What a CXXX repeat peptide modification system protein asks of an antibody Fv, one substitution at a time

The target is a bacterial CXXX repeat peptide modification system protein, and the chain shown may be one domain of it. The binder is an antibody Fv, written here as HC (the VH) and LC (the VL). Residues are numbered sequentially along each chain as shown, not by an antibody scheme.

Target sequence: MRNQEDWKACRTCKKHGKKELVGQVTPEERDEIRFLYERKNGLLELSLTLNKLPEQELENSGLYHKLVHDISDISARFQRWWDEKSQTYRWKNVDGGSWEIDFDSCNIFLRQ

The site is mostly helical. One stretch, running from the P54 loop into a helix, carries E55, Q56, E57, L58, E59 and N60, so it is rich in negative charge. Beside it, Y64, L67, V68, I71 and S72 offer a greasier surface with some polar spots. L44, S47, L48, L50 and N51 form another helical patch, and N3, Q4 and W7 sit near the edge.

Starting sequence: VH: QVQLQQSGADLVRPGASVKLSCTASGFTVSEHFMHWVKQRPEQGLEWIGRIHRTLGDTKYAPKFQDKATLTADTSSNTAYLQLSSLTSEDTAVYYCGRGLNSPSWGQGTTLTVSS VL: DIVMTQSQKLMSTSVGDRVSITCKASQIVSNYVAWYQQKPGQSPKPLIYLASTRNTGVPDRFTGSGSGTDFTLTINNVQSDDLADYFCLQGYTPPSTFGAGTKLELK

In silico complex, binder last:
């Protein structure tokens, strides 16, 4: 089953699916993934300021390279959380479906 | 040492699709802007587009917007160029490169589209 | 799209000469111009970026200059190994665009 980034990547191509409750995670597990999600978004927003510079200047910026690496690290930890929890909980999946989490309820949904 | 290894020459029929690969060693593909360039003898060098997988930033030249799809796979450290609805105009050598400043460009992939 | 014009397609020279290859942008590109060298059957080799900064390993006899819209690659003391095609590129605004190239050949 695809991670949340894969879900977003396929959303426009499979946008006629329904949202089905297929599981739940603990509040602690929800807090883990919410932290990763929020930190990734914060780093991406910070990168928008630097992206005003032409690519040639960014390639020579140590600050920019560190920011990109931190985003990459957070993205990998985000994907690992989905991989580990889906293996632990064995949520229902289907070809072309994707999982998503509701941070308030800790519910896991399958979107087709 | 930074190196880019591109997939081998390919011969395809019109109307088909093809996916060309560009595998890096010495750096992480997803953390850099990866560029693709097309070269034909009479048309010179044409910039197809660029992708930054980590930032989610992909841009295409207007000419290639409906022809090309750029992706990158972090686990294999490989950037991909997919070309669809191939015609004889797509016959060319395709290069990948890390950034526009980088001394590292791939060796090129010759694509031939022939009936 | 920004058009990069290399007005001379072919330039003839002799070993030891000084050669200037020009490139004109259709609109201001600041200093975001790069120069590439290409020999037959090889990938383009980046020489200069940001108009005047040499890439690592590029000999001092290659110099880049220019501002705004007019850019020049100068090769001092031309060597036989410098006989190649030369392309300018603007990296100021996507889509990035190349000049059509200038072939440098021996008289």
């Amino acid at each position: 089953m695809r991670n949340q980034e894969d879900w977003k990547a396929c959303r426009t191509c499979k946008k006629h699916g329904k949202k089905e409750l297929v599981g739940q995670v603990t509040p602690e597990e929800r807090d883990e993934i919410r932290f990763l999600y929020e930190r990734k978004n914060g780093l991406l927003e910070l990168s928008l300021t630097l992206n005003k510079l032409p690519e040639q200047e960014l390639e020579n910026s140590g600050l920019y390279h560190k920011l990109v690496h931190d985003i990459s690290d957070i993205s990998a930890r985000f994907q690992r959380w989905w991989d580990e929890k889906s293996q632990t909980y064995r949520w229902k999946n289907v070809d072309g479906g994707s999982w998503e989490i509701d941070f308030d309820s800790c519910n896991i949904f399958l979107r087709q | 040492q930074v190196q880019l290894q591109q997939s081998g020459a390919d011969l395809v029929r019109p109307g088909a699709s093809v996916k060309l690969s560009c595998t890096a060693s010495g750096f992480t593909v997803s953390e850099h802007f990866m560029h693709w360039v097309k070269q034909r003898p009479e048309q010179g060098l044409e910039w197809i587009g660029r992708i930054h997988r980590t930032l989610g930033d992909t841009k295409y030249a207007p000419k290639f917007q409906d022809k090309a799809t750029l992706t990158a796979d972090t686990s294999s450290n490989t950037a991909y160029l997919q070309l669809s609805s191939l015609t004889s105009e797509d016959t060319a050598v395709y290069y990948c490169g890390r950034g526009l400043n980088s001394p590292s460009w791939g060796q090129g992939t010759t694509l031939t589209v022939s009936s | 799209d920004i058009v990069m014009t290399q007005s001379q397609k072919l330039m003839s020279t002799s070993v030891g000469d000084r050669v200037s290859i020009t490139c004109k942008a259709s609109q201001i590109v600041s200093n975001y111009v790069a120069w590439y060298q290409q020999k037959p059957g090889q990938s383009p080799k980046p020489l200069i970026y940001l108009a005047s900064t040499r890439n690592t390993g590029v000999p001092d006899r290659f110099t880049g200059s220019g501002s705004g819209t007019d850019f020049t690659l100068t090769i001092n003391n031309v060597q036989s190994d410098d006989l190649a095609d030369y392309f300018c590129l603007q990296g100021y605004t996507p889509p990035s665009t190349f000049g059509a190239g200038t072939k440098l050949e021996l008289k």

In the starting model, HC CDR-H1 and CDR-H2 cover much of the site: E31 reaches target H69 and S72, F33 and H35 meet E55, and H52, T54 and L55 lie along V68. HC N101 and LC L50 meet Q56, while LC Y32 contacts P54 and E57. Every verdict on binding below comes from a predicted interface score, and the structures are computed too; nothing here is measured.

The first step is HC H52F, in CDR-H2. It is a poorer predicted binder than the parent sequence, which stays unchanged. H52 rests against target V68 in the parent, but the variant's model is too uncertain to say where F52 goes. Both side chains are aromatic rings, so the loss of histidine's polarity is one possible reason, though the contacts can't confirm it.

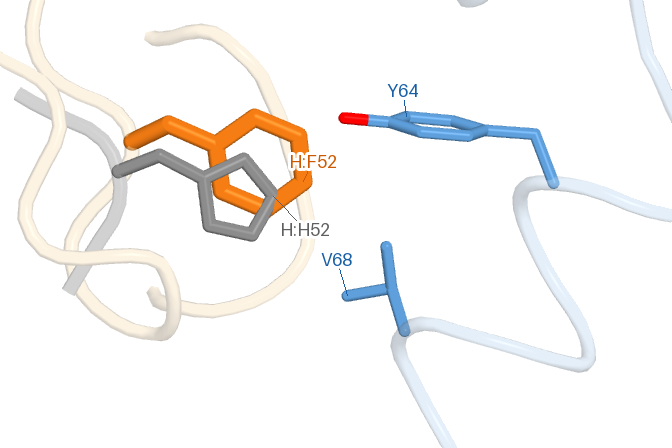
HC H52F near target Y64 and V68, with the old side chain in gray, the new one in orange and the target's residues in blue. Here and below, any dashes link polar atoms that lie close in one sampled model; only those that persist from model to model count as bonds in the text.

Next comes HC F33Y/LC Y49K, pairing a CDR-H1 position with a light-chain framework position. This double substitution is predicted to impair binding, so neither change is kept. In the parent, F33 sits against target E55 and Y49 only grazes N60. The variant has no reliable placement for either new residue. Tyrosine adds a hydroxyl to the phenylalanine ring, which may fit less well there, but the pair can't be split to test that.

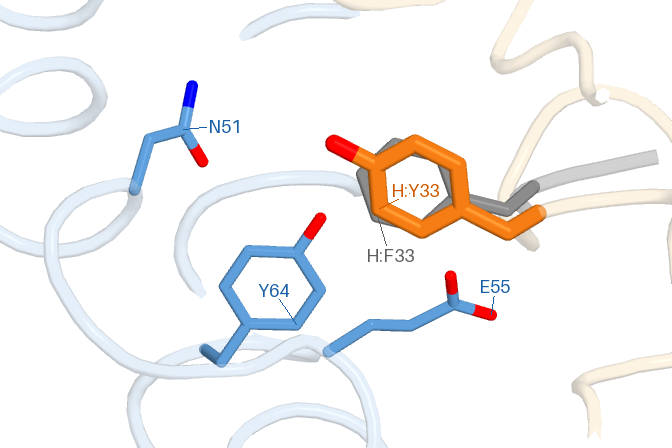
HC F33Y near target N51, E55 and Y64.

The following step is HC R98Q/LC Y32F, in CDR-H3 and CDR-L1. By the score it is inferior to the parent sequence, and it is dropped. R98 has no lasting contact with the target to lose. Y32 does: it lies on P54 and E57 and hydrogen-bonds to E57. Phenylalanine can't make that hydrogen bond, a plausible cost, although the variant's pose is unclear and R98Q came along with it.

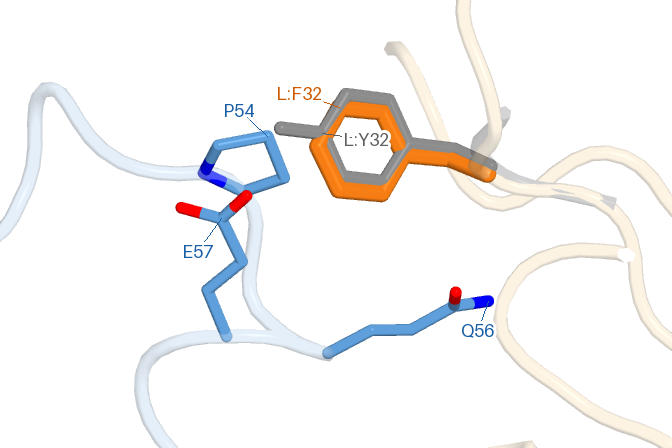
LC Y32F laid onto the earlier design's pose, near target P54, Q56 and E57.

HC T54V is a single substitution in CDR-H2. It is predicted to improve binding by a large margin and becomes the new parent sequence. The contacts are the same before and after: residue 54 touches target V68, I71 and S72 either way. Threonine and valine are nearly the same size, but valine swaps a hydroxyl for a methyl group, which probably suits the greasy V68 and I71 better.

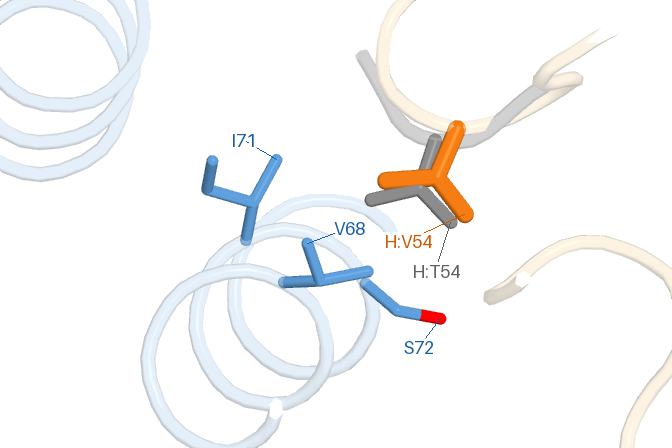
HC T54V near target V68, I71 and S72.

On top of V54, the next step tries HC G56I/D57V, also in CDR-H2. The pair is a better predicted binder, and both changes carry forward. Neither G56 nor D57 had a steady contact with the target. Now I56 lightly meets L44 and V57 lightly meets N51. The likely gain is extra greasy surface at the edge of the site, but the two were changed together, so neither can claim the credit.

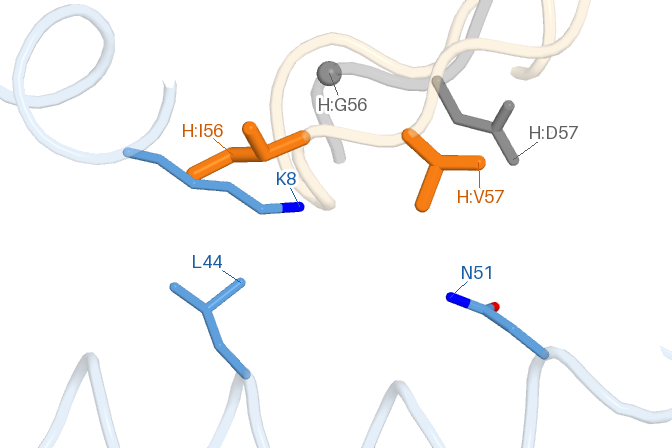
HC G56I and D57V near target K8, L44 and N51.

HC F33Y/R53P/I56G/V57D comes next; two of its four changes put back the starting residues at 56 and 57. It is expected to reduce affinity greatly, and the parent sequence stands. The parent has F33 against target E55, light touches from I56 on L44 and V57 on N51, and no steady contact from R53. None of the new residues can be placed with confidence. Losing the greasy pair at 56 and 57 may contribute, but four changes at once leave the blame shared.

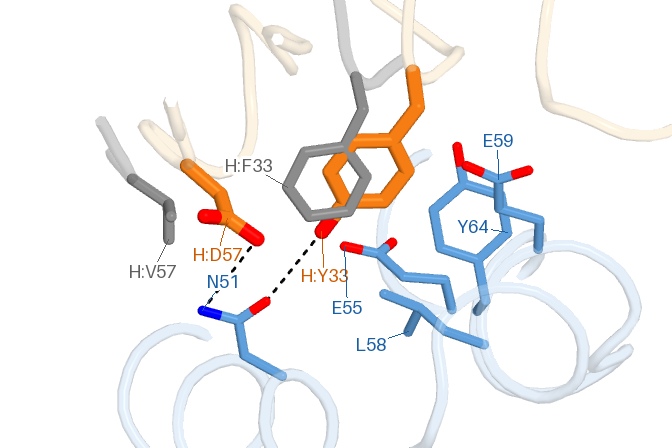
HC F33Y and V57D near target N51, E55, L58, E59 and Y64.

HC F33I/V57D with LC Y32G/G91E spreads its substitutions over both chains. The combination is predicted to impair binding and is set aside. I33 still meets target E55, and D57 still brushes N51. On the light chain, G32 loses all the contacts Y32 made with P54, Q56 and E57, including the hydrogen bond to E57. E91 hydrogen-bonds to Q56 but puts a negative charge close to E55. HC L100 and N101 also let go of E55 and Q56. Lost tyrosine contacts and like charges side by side both look unfavorable, though their shares can't be separated.

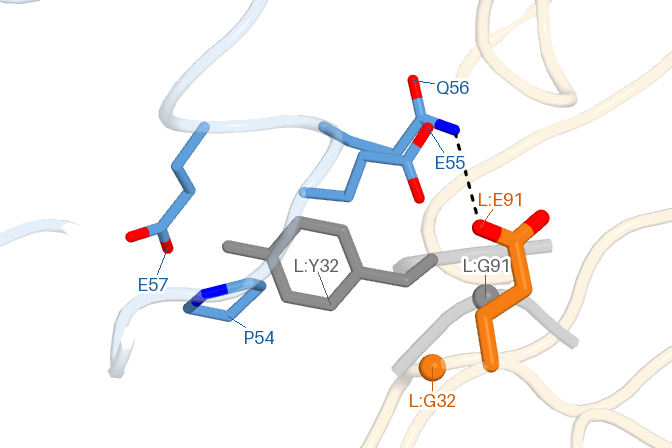
LC Y32G and G91E near target P54, E55, Q56 and E57.

The next step is HC F33L/R53P. It is far inferior to the parent sequence by the score, and neither change is adopted. Only F33 has a steady contact in the parent, against target E55. The variant's pose is too uncertain to compare. Leucine is greasy but lacks the flat aromatic ring, and proline stiffens a loop; either could hurt, and this pair alone doesn't say which.

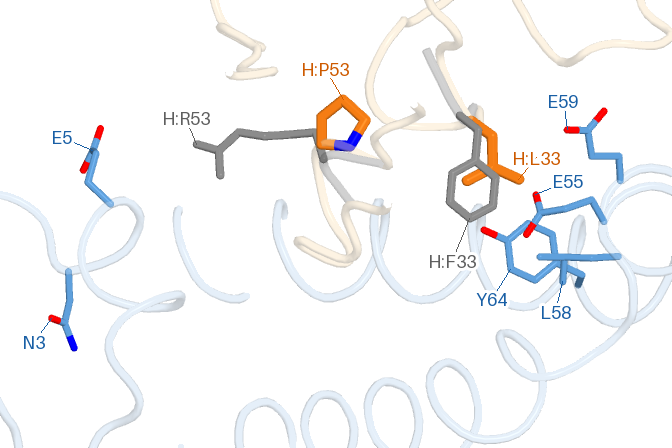
HC F33L and R53P near target N3, E5, E55, L58, E59 and Y64.

HC F33Y/H35D/R50K with LC G91M reworks several residues around E55. As a predicted binder it is much poorer, so the parent sequence remains. There, F33 and H35 both lie against target E55, H35 also hydrogen-bonds to it, R50 forms a salt bridge with it, and the backbone of LC G91 hydrogen-bonds to Q56. No new contact can be read with confidence. H35D would put a negative charge near a glutamate, a reasonable suspect, but four substitutions share this result.

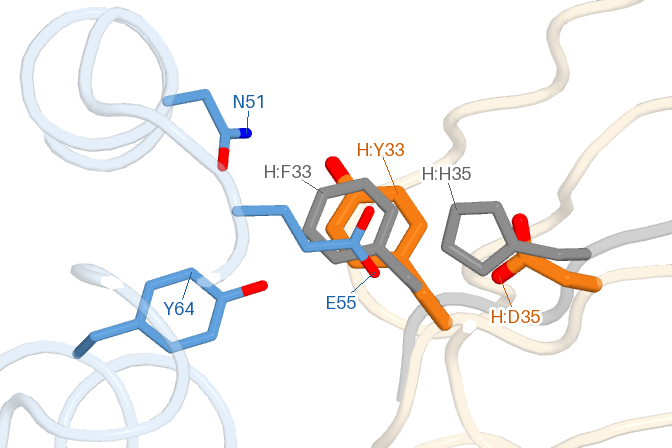
HC F33Y and H35D near target N51, E55 and Y64.

LC Y32F now returns by itself. Alone, it is expected to reduce affinity by a large margin, and Y32 stays. F32 still lies against target P54, Q56 and E57, so the packing survives. What goes is the hydrogen bond to E57, and a new salt bridge between HC R53 and target D6 doesn't make up for it. The likeliest reading is that the tyrosine hydroxyl matters beside that charged residue.

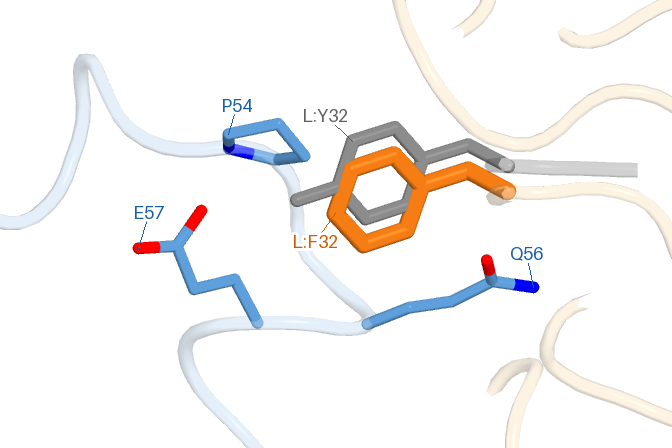
LC Y32F near target P54, Q56 and E57.

The same position is then changed to glutamine, LC Y32Q. The score puts it about level with the parent sequence, which is kept. Q32 touches only target P54, losing Q56 and the packing and hydrogen bond with E57. HC L100 also leaves E55 and N101 loses its bond to Q56, while HC I56 gains W7. So many losses would suggest a worse result, and the contacts don't explain the tie. Glutamine is at least polar, unlike phenylalanine, which may help it sit near E57.

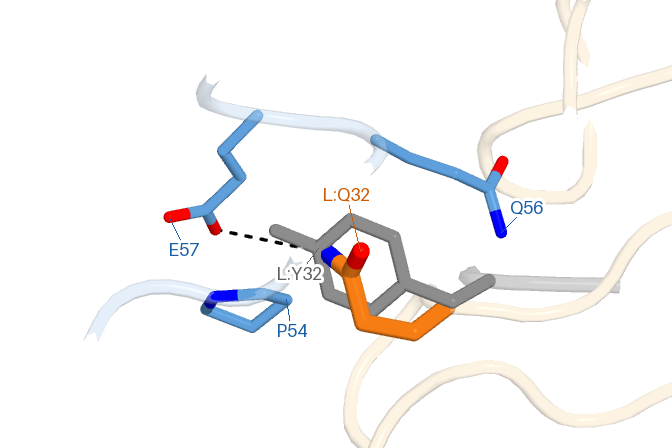
LC Y32Q near target P54, Q56 and E57.

HC N101R changes CDR-H3 alone. Predicted binding is essentially unchanged, and the parent sequence keeps N101. The asparagine side chain hydrogen-bonds to the backbone of target Q56, lies against Q56 and also hydrogen-bonds to N60. R101 keeps only the N60 bond, and nearby L100 loses E55. A positive charge close to several glutamates may offset those losses.

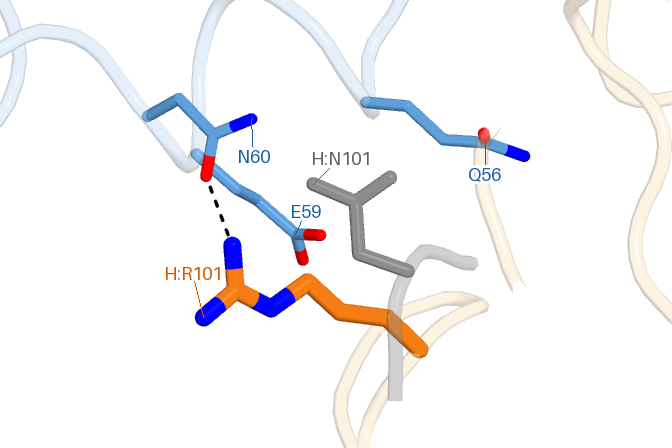
HC N101R near target Q56, E59 and N60.

HC F33E/L55F joins a CDR-H1 change to a CDR-H2 change. It is a far poorer predicted binder, and both are left out. In the parent, F33 meets target E55, and L55 lies on Y64 and V68. The new contacts can't be trusted. A glutamate at 33 would bring negative charge towards E55, which probably repels, but L55F could share the blame.

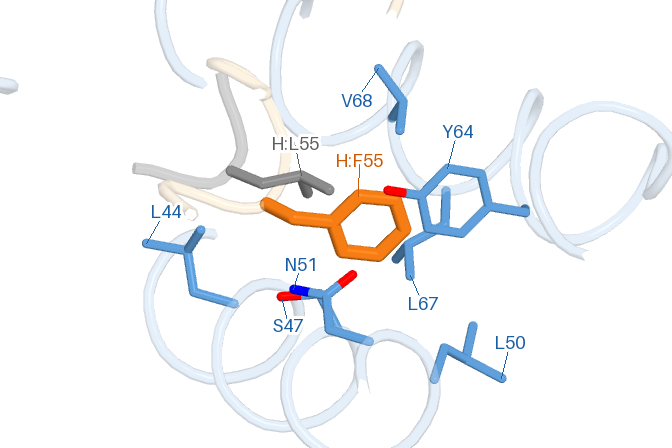
HC L55F laid onto the earlier design's pose, near target L44, S47, L50, N51, Y64, L67 and V68.

Here HC R53P is tested alone. It is predicted to impair binding, and R53 stays. Neither residue has a steady contact with the target, yet the whole pose shifts. HC R50 gains a hydrogen bond to target N51, H52 gains Y64 and L55 gains S47, while E31 loses V68 and S72. Proline's rigidity may disturb the loop, so a residue can matter without touching the target. This drop is also smaller than the one for F33L/R53P on the same parent, which hints that F33L does harm of its own.

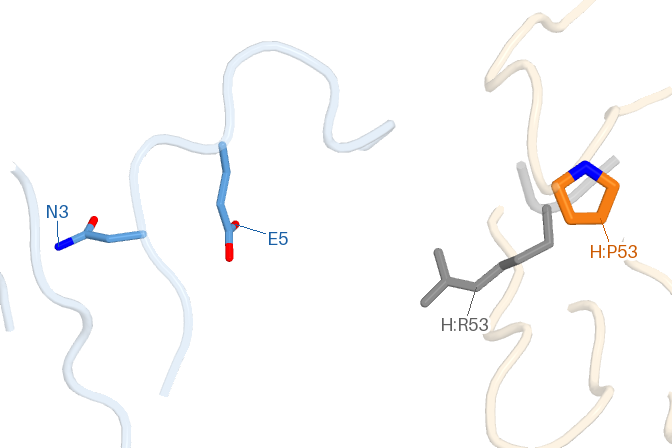
HC R53P near target N3 and E5.

The next step is HC R53M/T58S with LC L50Y/Y92G. The group is predicted to improve binding by a large margin, and all four changes enter the parent sequence. LC Y50 keeps the contact L50 had with target Q56 and adds hydrogen bonds to the Q56 backbone and to N60. The backbone of HC S58 now hydrogen-bonds to N51. M53 has no steady contact, and G92 keeps only a light touch on P54. The pose shifts too: F33 moves from E55 to E59, where its backbone also hydrogen-bonds, and E31 trades its S72 contacts for a backbone hydrogen bond to Y64. Tyrosine's mix of ring and hydroxyl suits a polar stretch like this, but L50Y was not tested apart from the others.

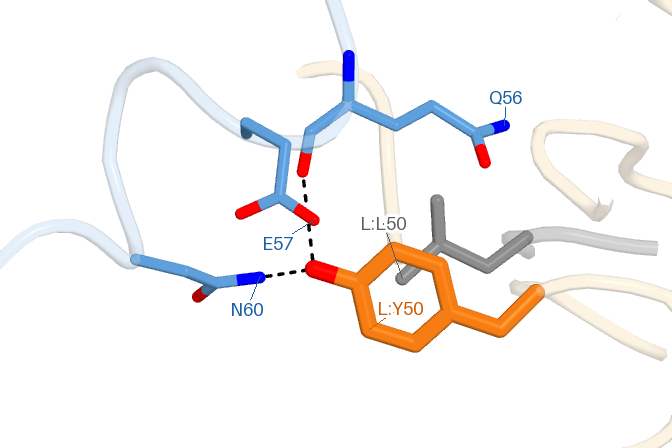
LC L50Y near target Q56, E57 and N60.

HC K59S/LC Y32V follows on this new parent. By the score it is far inferior, and neither change is kept. V32 touches only target Q56, without P54 or E57 and without the hydrogen bond to E57. S59 still brushes N51 but no longer reaches E55. HC F33 also loses L58 and E59, while V57 gains L48. Valine can't hydrogen-bond through its side chain, which fits the earlier phenylalanine result, though K59S may add to the damage.

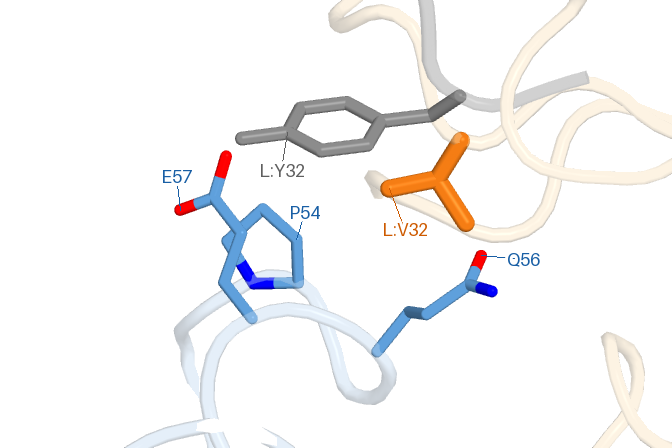
LC Y32V near target P54, Q56 and E57.

Then comes HC L55F/N101R with LC G92S/P94L. The combination is expected to reduce affinity greatly, and the parent sequence is retained. F55 actually touches more of the target than L55 did, adding N51 and I71 to S47, Y64, L67 and V68, but the backbone hydrogen bonds from residue 55 to Q4 and S47 are gone. R101 trades the Q56 backbone for N60. S92 and L94 have no steady contact. F33 swings back from E59 to E55, H35 gains a hydrogen bond to E55, and R50 loses one to the N51 backbone. Phenylalanine's extra bulk may push CDR-H2 out of place, but the four changes can't be told apart.

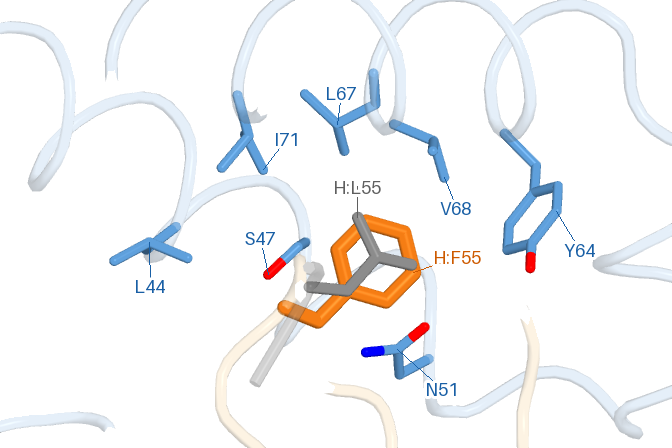
HC L55F near target L44, S47, N51, Y64, L67, V68 and I71.

The best design overall is therefore the parent sequence left standing: the starting Fv with HC R53M/T54V/G56I/D57V/T58S and LC L50Y/Y92G. By the score it is far superior to the start, and its modelled interface is confident.

Final sequence: VH: QVQLQQSGADLVRPGASVKLSCTASGFTVSEHFMHWVKQRPEQGLEWIGRIHMVLIVSKYAPKFQDKATLTADTSSNTAYLQLSSLTSEDTAVYYCGRGLNSPSWGQGTTLTVSS VL: DIVMTQSQKLMSTSVGDRVSITCKASQIVSNYVAWYQQKPGQSPKPLIYYASTRNTGVPDRFTGSGSGTDFTLTINNVQSDDLADYFCLQGGTPPSTFGAGTKLELK

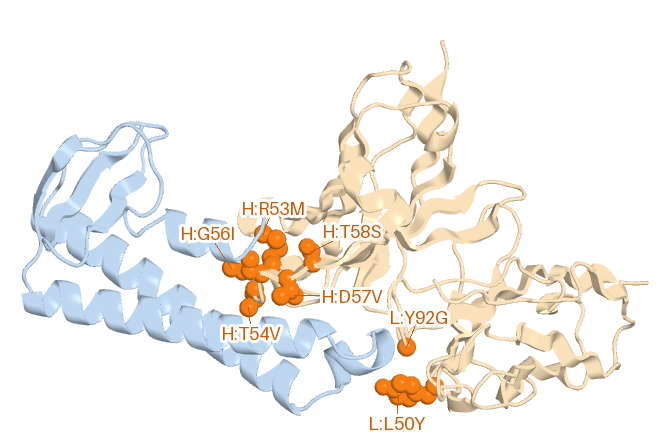
The whole final complex, with the target in pale blue, the binder in pale orange and the side chains that differ from the start as orange spheres.

So what does this target want from a binder? The predictions favor a greasy CDR-H2. HC 54 is the clearest case: a small greasy side chain, valine, beats threonine against target V68 and I71. I56 and V57 extend that surface over N3, Q4, W7, L44, S47 and N51 in the final model, and are favored as a pair. L55 fits among S47, Y64, L67 and V68; phenylalanine there appears only in losing combinations, so caution about bulk is sensible but unproven. Proline at HC 53 is best avoided.

Around the glutamates, the predictions favor polar or positively charged partners. LC 32 wants a side chain that can hydrogen-bond near E57: tyrosine is kept, glutamine ties, and phenylalanine alone is much worse. In the final model HC R50 forms a salt bridge with E55, and LC Y50 reaches Q56 and N60, though neither position was tested by itself. Added negative charge at HC 33, HC 35 or LC 91 occurs only in losing combinations, which agrees with simple charge repulsion. HC 33 seems to prefer phenylalanine, since tyrosine, isoleucine, leucine and glutamate all lose, but always alongside other changes. HC 101 is more forgiving, with asparagine and arginine about equal when swapped alone.